# Side-chain replacements in a nanobody designed against a helix-turn-helix protein

The target was a helix-turn-helix type 11 domain-containing protein from Pedobacter.

Target sequence, possibly a single domain of that protein: MNAMKVDLNRVITIDALIRQKATGSPDCLAEHLNISRRALFDTLNFMRVQLDAPIVYSKIRRTYTYQEHGSFSFKYRKV

Starting nanobody, numbered sequentially along the chain: EVQLVESGGGLVQAGGSLRLSCAASGSISRIASRRWYRQAPGKQRELVASITASGRIDYVDSVKGRFTISRDNAENTLYLQMNSLKPEDTAVYYCWDLTGGPYSTAYWGQGTQVTVSS

Computed backbone of the complex, before any changes:
Amino acid sequence: MNAMKVDLNRVITIDALIRQKATGSPDCLAEHLNISRRALFDTLNFMRVQLDAPIVYSKIRRTYTYQEHGSFSFKYRKV
Amino acid sequence: EVQLVESGGGLVQAGGSLRLSCAASGSISRIASRRWYRQAPGKQRELVASITASGRIDYVDSVKGRFTISRDNAENTLYLQMNSLKPEDTAVYYCWDLTGGPYSTAYWGQGTQVTVSS
Repeated sequence: MNAMKVDLNRVITIDALIRQKATGSPDCLAEHLNISRRALFDTLNFMRVQLDAPIVYSKIRRTYTYQEHGSFSFKYRKV
Repeated sequence: EVQLVESGGGLVQAGGSLRLSCAASGSISRIASRRWYRQAPGKQRELVASITASGRIDYVDSVKGRFTISRDNAENTLYLQMNSLKPEDTAVYYCWDLTGGPYSTAYWGQGTQVTVSS
């Protein structure tokens, strides 16, 4: 059933680097994290689709950025 | 390349309703998230509502219960139903699409004016 796996430490690390505008290109970020390109892309997709993170790649800055400031919350919420 | 065209804006009395549409065309595969933003005169652009590819929906607090975001994937169209409109909702409303993939890009529409008179 778990077709999508996400390493929470990886998400936290990527978030910190994006906030600092210090990820580099996709290949650079994957190398920094010591993960495959596929693992990086799956993690970014999870952040975009499941966490609604507005992650954009800037070719000029050669870094991932957020479209706007925000934060993640991993709190259980009553519905 | 993705092109976004908003429509449905206009002048409406407070308490009224409007439905905004955003048609997407071009190379629209792998859209990860779609949003409505608005920008009132002299203010920064703010998020109003979002819907992700997985169907997660969020709203800014000031519009919760009044606005509803929805989509029609077959028509590649995003909607914003705006009810119980207030003068503070007056703004240019923008559609925004985020592509997935390693070189993700955000695309903006040109905007549609919504004016709510008291």

Every structure and outcome here was a computer prediction, and none was measured.

## L98->F

We begin in the binder's CDR3, where L98->F was predicted to impair binding severely. The leucine had rested against the target's R48 and P54. With phenylalanine there, the mutant could not be placed reliably on the target, perhaps because a rigid ring was too bulky for that space.

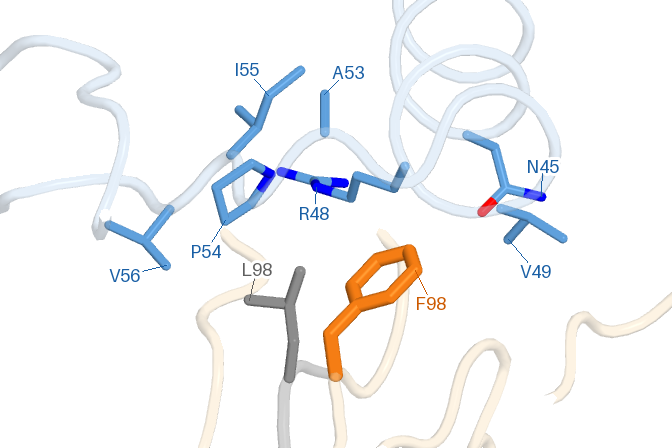
L98->F beside target R48 and P54, with the old side chain in gray, the new one in orange and target residues in blue. These views use one predicted model apiece and draw its polar contacts as dashes; the description keeps to bonds found in a majority of the models.

## T105->M

Further along CDR3, T105->M left predicted binding about the same. Threonine had only grazed the target's V56, and the longer methionine grazed both V56 and Y57. Elsewhere, binder R35 lost its packing against target P54, while binder W96 lost a hydrogen bond and W108 its packing, both with target Q67. We kept the starting design.

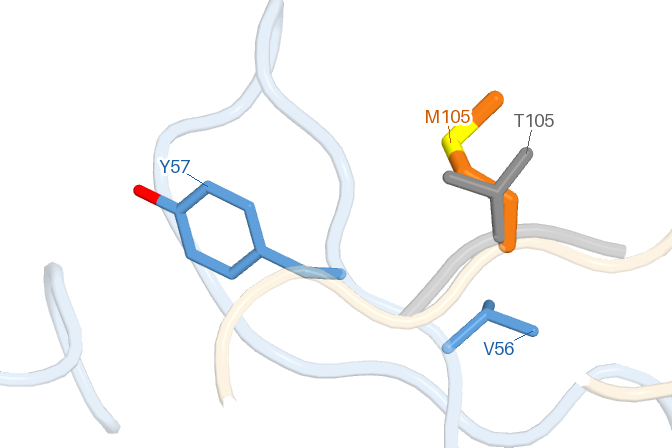
T105->M with target V56 and Y57.

## S50->N

In CDR2, the predicted effect of S50->N was negative. The serine had formed a hydrogen bond with the target's D52. Asparagine can donate hydrogen bonds too, yet this mutant had no dependable binding arrangement. The geometry may have suited a short hydroxyl better than a longer amide.

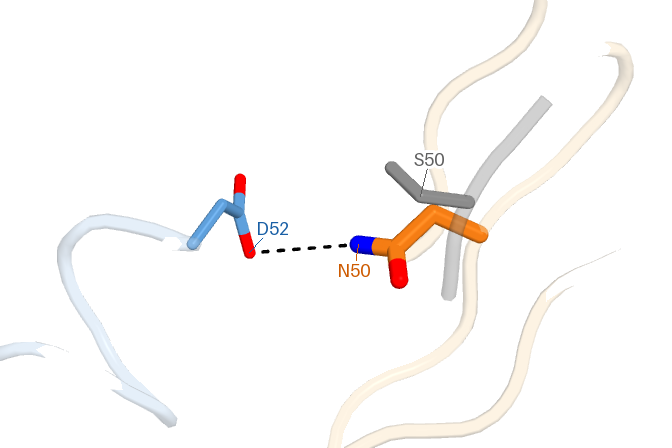
S50->N with target D52.

## R35->T

Predicted binding suffered badly from R35->T in CDR1. Consider what this arginine had been doing: it formed salt bridges with the target's D52 and E68, hydrogen-bonded to the backbone of D52 and lay against P54. Threonine has neither the charge nor the reach for that role, which probably explains why no convincing complex emerged.

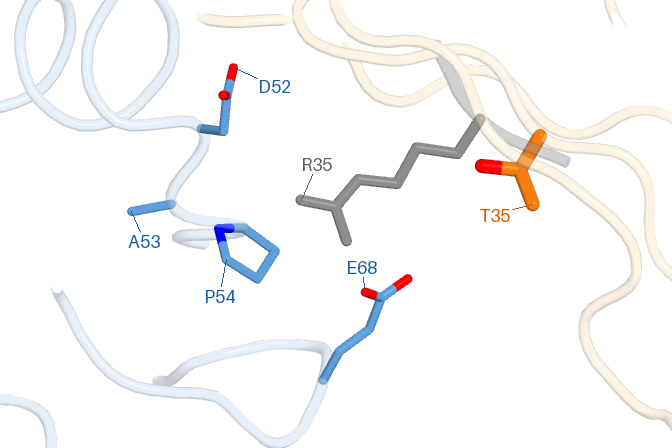
R35->T with target D52, P54 and E68.

## P102->D

Back in CDR3, P102->D had a strongly negative predicted effect. The proline had sat against the target's P26 and F41, with its backbone hydrogen-bonded to target Y64. The mutant's placement was uncertain. A charged carboxylate gives up favorable interactions with water when it meets nonpolar surface, and that was a likely cost here.

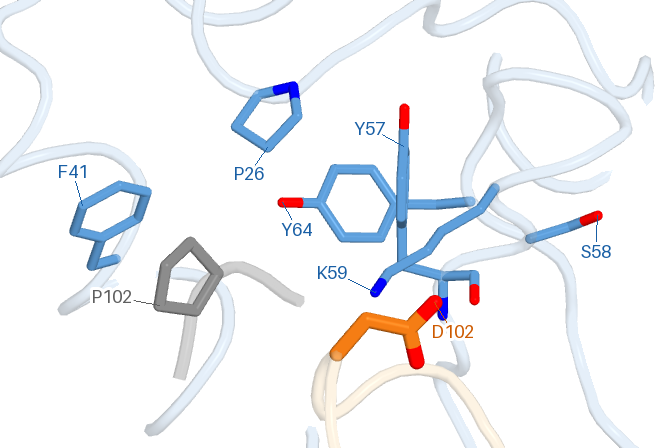
P102->D laid onto the earlier design's pose, with target P26, F41 and Y64.

## S50->R

The CDR2 replacement S50->R was predicted to impair binding. You might expect arginine to turn the serine's hydrogen bond with target D52 into a salt bridge, but no trustworthy complex was obtained. Together with asparagine, this suggested that the position had little room for a larger side chain, even one of complementary charge.

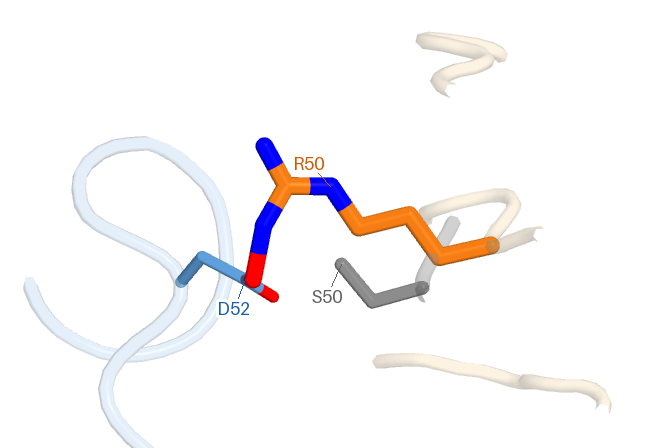
S50->R with target D52.

## P102->L

P102->L in CDR3 was predicted to improve binding. Leucine retained the proline's contacts with target P26 and F41 and the backbone hydrogen bond to Y64, and it also reached the target's R37 and L40. Next door, the backbone of binder G101 gained a hydrogen bond to target N45.

The leucine seemed to fill a largely nonpolar patch on the target's helices more completely, and removing the proline ring may have let the loop adjust. This mutant became the best design so far, and we carried L102 forward.

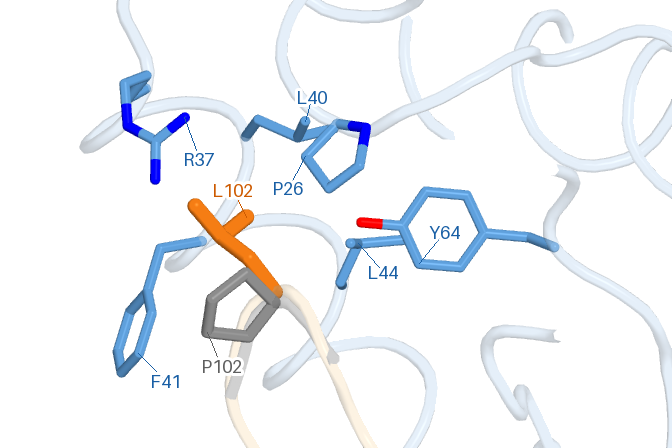
P102->L with target P26, R37, L40, F41 and Y64.

## T105->I

With T105->I in CDR3, predicted binding hardly moved. The threonine's glancing touch on target V56 disappeared, and isoleucine found no lasting contact of its own. As with methionine, a more hydrophobic side chain apparently had little to gain at this edge of the interface, so threonine stayed.

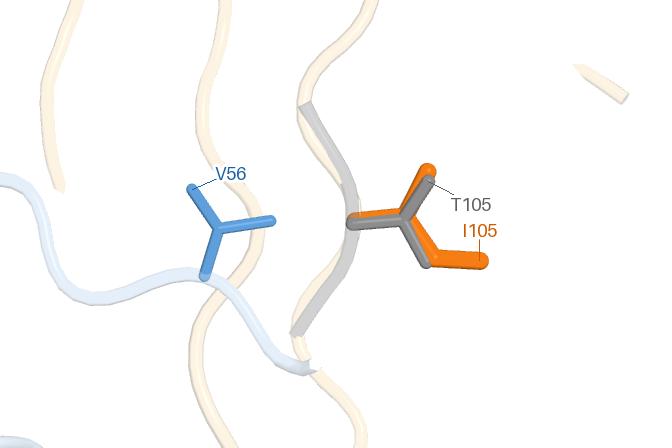
T105->I with target V56.

## S104->N

For the neighboring CDR3 replacement S104->N, the predicted effect was positive. Serine had hydrogen-bonded to the target's R48 and to the backbone of I55 and Y57, which lie in a strand. Its own backbone had also paired with that of Y57.

Asparagine preserved all of this and added packing against R48. The slightly larger polar group probably made a snugger fit while still satisfying its partners. N104 joined L102 in the best design so far.

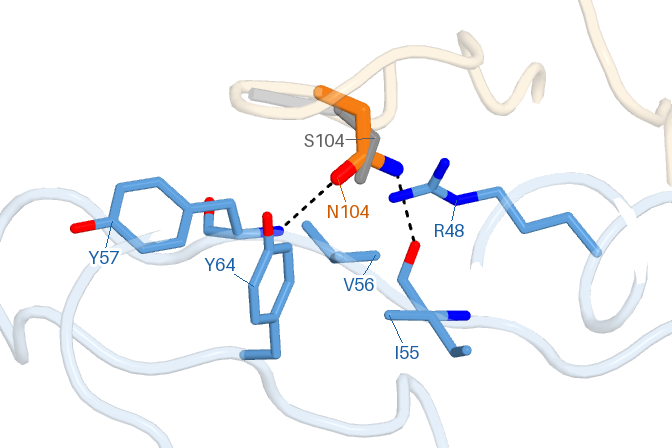
S104->N with target R48, I55 and Y57.

## G101->P

G101->P, also in CDR3, was predicted to impair binding greatly. Glycine had used its backbone to hydrogen-bond with the target's N45 and R48, whereas the mutant did not settle into a credible complex. Proline lacks a backbone NH and cannot adopt many conformations open to glycine, so it may have distorted this stretch of the loop.

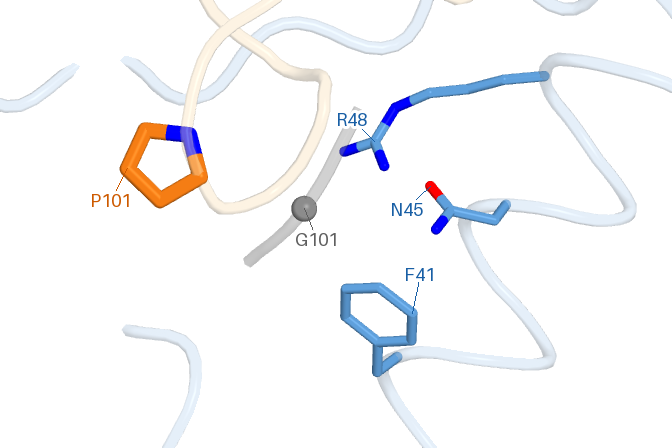
G101->P laid onto the earlier design's pose, with target N45 and R48.

## S54->A

In CDR2, S54->A was predicted to improve binding. The serine had hydrogen-bonded to the backbone of target V49, while alanine merely brushed V49 and Q50. Notice, though, that the binder's nearby R56 gained a hydrogen bond to target Q50.

Removing the hydroxyl may have let the loop sit differently, although the contacts alone did not establish why the trade was favorable. The best design so far now carried A54, L102 and N104.

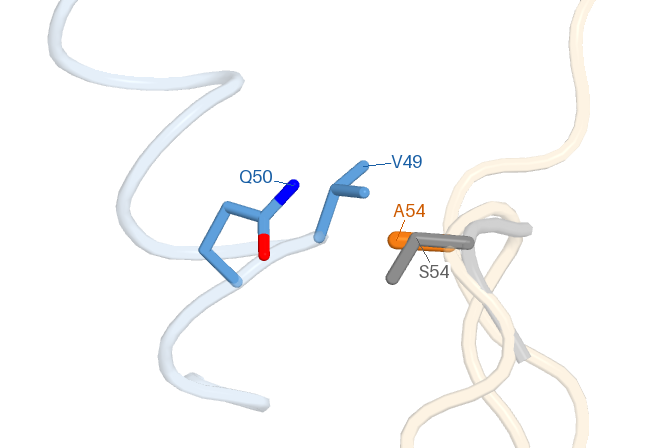
S54->A with target V49 and Q50.

## N104->Q

The CDR3 replacement N104->Q had a large negative effect on predicted binding. Asparagine had packed against and hydrogen-bonded to target R48, and had also bonded to the backbone of I55 and Y57. Glutamine offers the same amide on a chain one carbon longer, yet its complex could not be modelled with confidence. The extra length probably put the amide out of register with those partners.

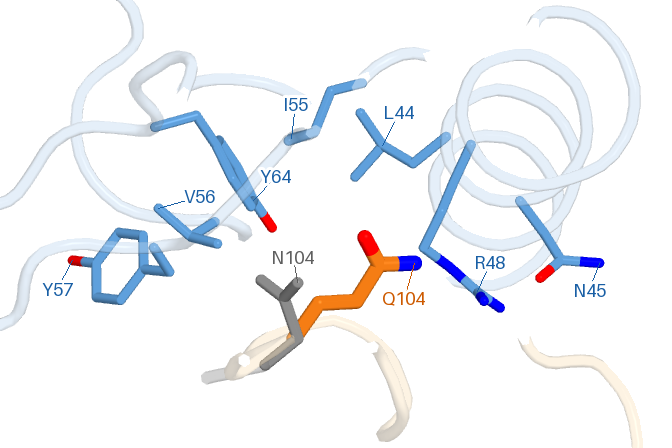
N104->Q with target R48, I55 and Y57.

## N104->E

At the same position, N104->E was predicted to impair binding sharply. Glutamate showed only a hydrogen bond between its backbone and that of target Y57. The contacts with target R48 and I55 were gone, and no salt bridge to R48 appeared.

The disruption spread. Binder R56 and W96 lost their hydrogen bonds to target Q50 and Q67, respectively, and binder Y37 stopped packing against target E68. Binder D58 also came close to the like-charged target D52. Glutamate shares glutamine's length, which again pointed to a site suited to short side chains. We kept asparagine.

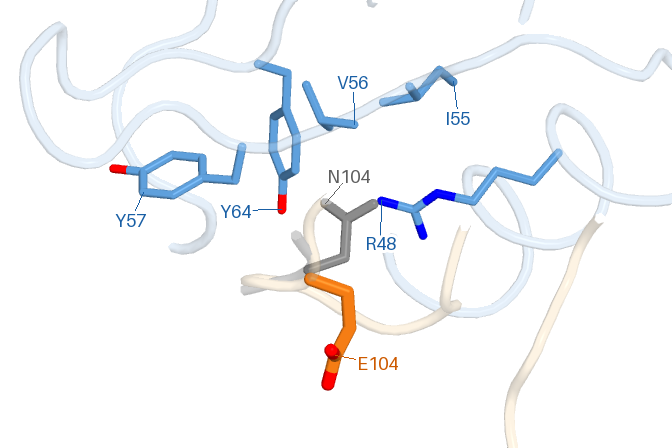
N104->E with target R48, I55 and Y57.

## R56->N

R56->N in CDR2 made no appreciable difference to predicted binding. Arginine had lain against target Q50 and hydrogen-bonded to it, whereas asparagine bonded to the backbone of target V49 and Q50. One set of polar contacts apparently stood in for the other, and R56 was retained.

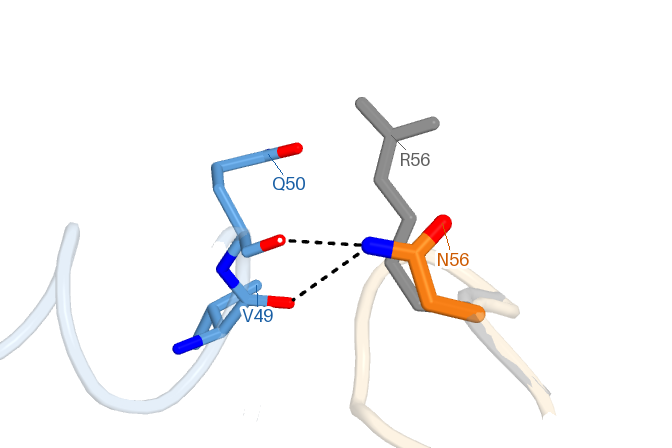
R56->N with target V49 and Q50.

## L102->V

The predicted effect of L102->V in CDR3 was heavily negative. Leucine had spanned the target's P26, R37, L40 and F41, and with valine the binder found no well-defined position. Valine is nonpolar too, but it is shorter and branches right beside the backbone. Since the compact proline had been tolerated, shape or backbone preference probably mattered as well as reach.

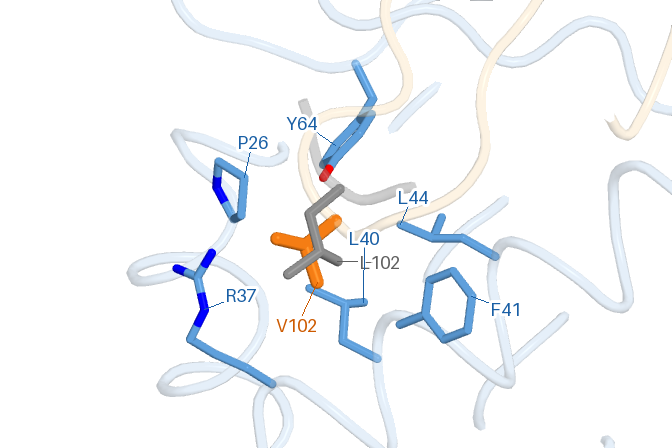
L102->V with target P26, R37, L40 and F41.

## L98->Y

L98->Y in CDR3 was predicted to impair binding substantially. The leucine's packing against target R48 and P54 gave way to an unreliable model of the complex. Tyrosine thus behaved like phenylalanine, supporting the inference that an aromatic ring fitted poorly here, with or without a hydroxyl.

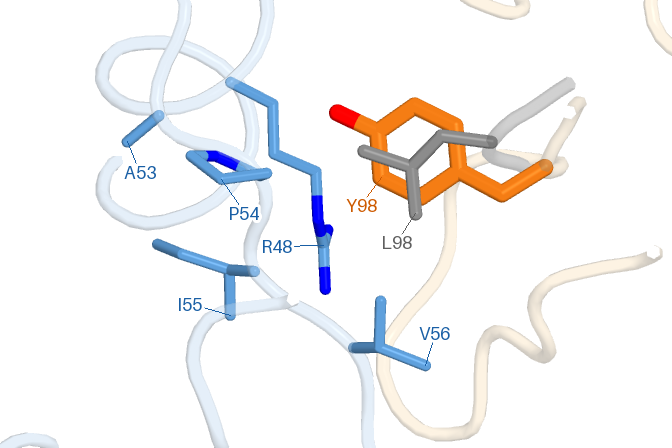
L98->Y with target R48 and P54.

## L102->Q

For L102->Q in CDR3, the predicted effect was negative and large. Glutamine is roughly leucine's size, but it brought a polar amide to the position that had covered target P26, R37, L40 and F41. No clear binding mode remained, plausibly because this surface offered the amide too little in exchange for water.

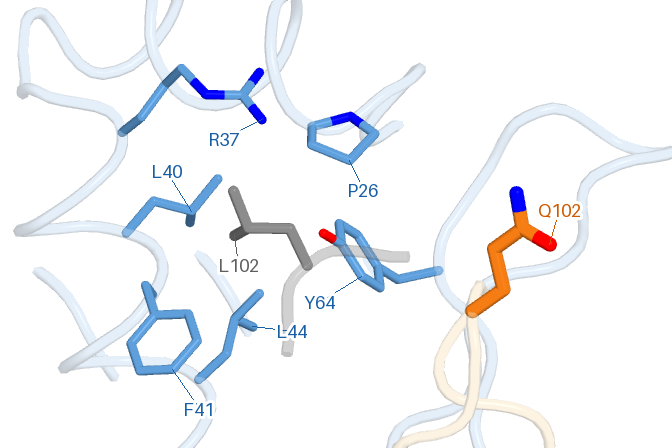
L102->Q laid onto the earlier design's pose, with target P26, R37, L40 and F41.

## L102->E

L102->E, at the same CDR3 position, was predicted to impair binding by a wide margin. Although leucine had touched the target's positively charged R37, glutamate yielded no reliable complex. As with aspartate, the nonpolar surroundings of target P26, L40 and F41 probably outweighed any attraction to that arginine. Leucine stayed.

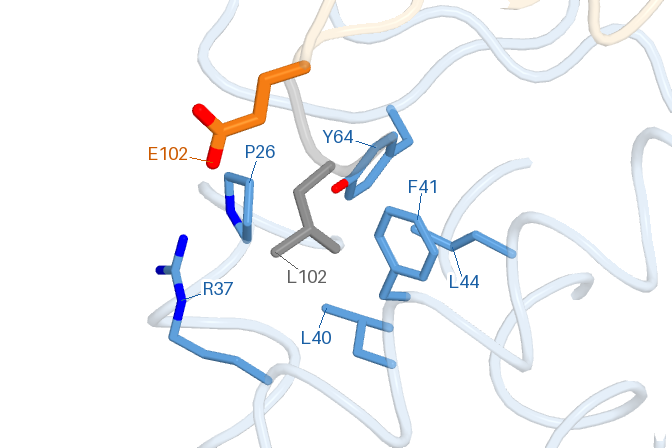
L102->E laid onto the earlier design's pose, with target P26, R37, L40 and F41.

## R30->S

In CDR1, R30->S was essentially neutral for predicted binding. Arginine had only skimmed the target's F41, and serine made no persistent contact, so there seemed to be little to lose. The replacement was not carried forward.

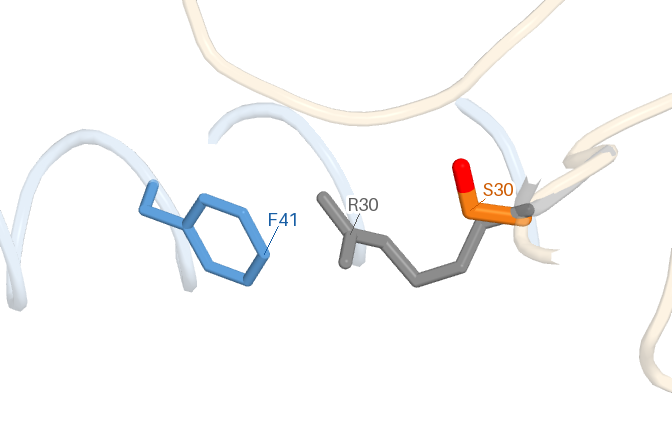
R30->S with target F41.

## The resulting design

The best design overall combined S54->A, P102->L and S104->N. It was predicted to bind far better than the starting nanobody, and its interface was modelled with confidence.

Final sequence: EVQLVESGGGLVQAGGSLRLSCAASGSISRIASRRWYRQAPGKQRELVASITAAGRIDYVDSVKGRFTISRDNAENTLYLQMNSLKPEDTAVYYCWDLTGGLYNTAYWGQGTQVTVSS

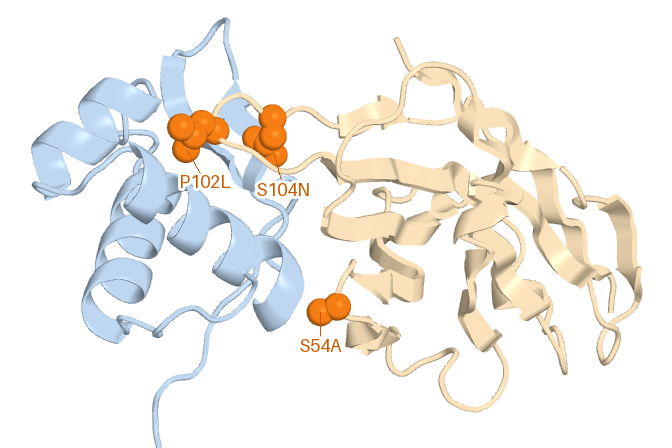
The whole final complex, with the target in pale blue, the binder in pale orange and the side chains that differ from the start as orange spheres.

## What this target wants from a binder

The predictions favored a closely fitted CDR3. At binder position 102, they preferred leucine against the target's P26, R37, L40 and F41. Proline was workable, while valine and the polar or acidic replacements were strongly disfavored. Position 104 called for a short, neutral polar side chain between target R48 and the I55 to Y57 strand, with asparagine ahead of serine and both well ahead of glutamine and glutamate. Glycine was favored over proline at 101, and leucine over aromatic rings at 98.

At the target's acidic D52 and E68, the predictions favored keeping the long, positive binder R35, along with the small S50 beside D52. Binder S33 and T52 also contacted target D52, binder Y37 met E68, binder Y103 lay against P26 and Y57, and binder W96 and W108 met Q67. These residues were never varied, so their preferences remained untested.

The margins looked more forgiving. Alanine was preferred to serine at binder position 54, and the replacements tried at 30, 56 and 105 changed little. Above all, the predictions favored matching length and shape at the core, and they argued against adding a long charged side chain merely because the target has an opposite charge nearby.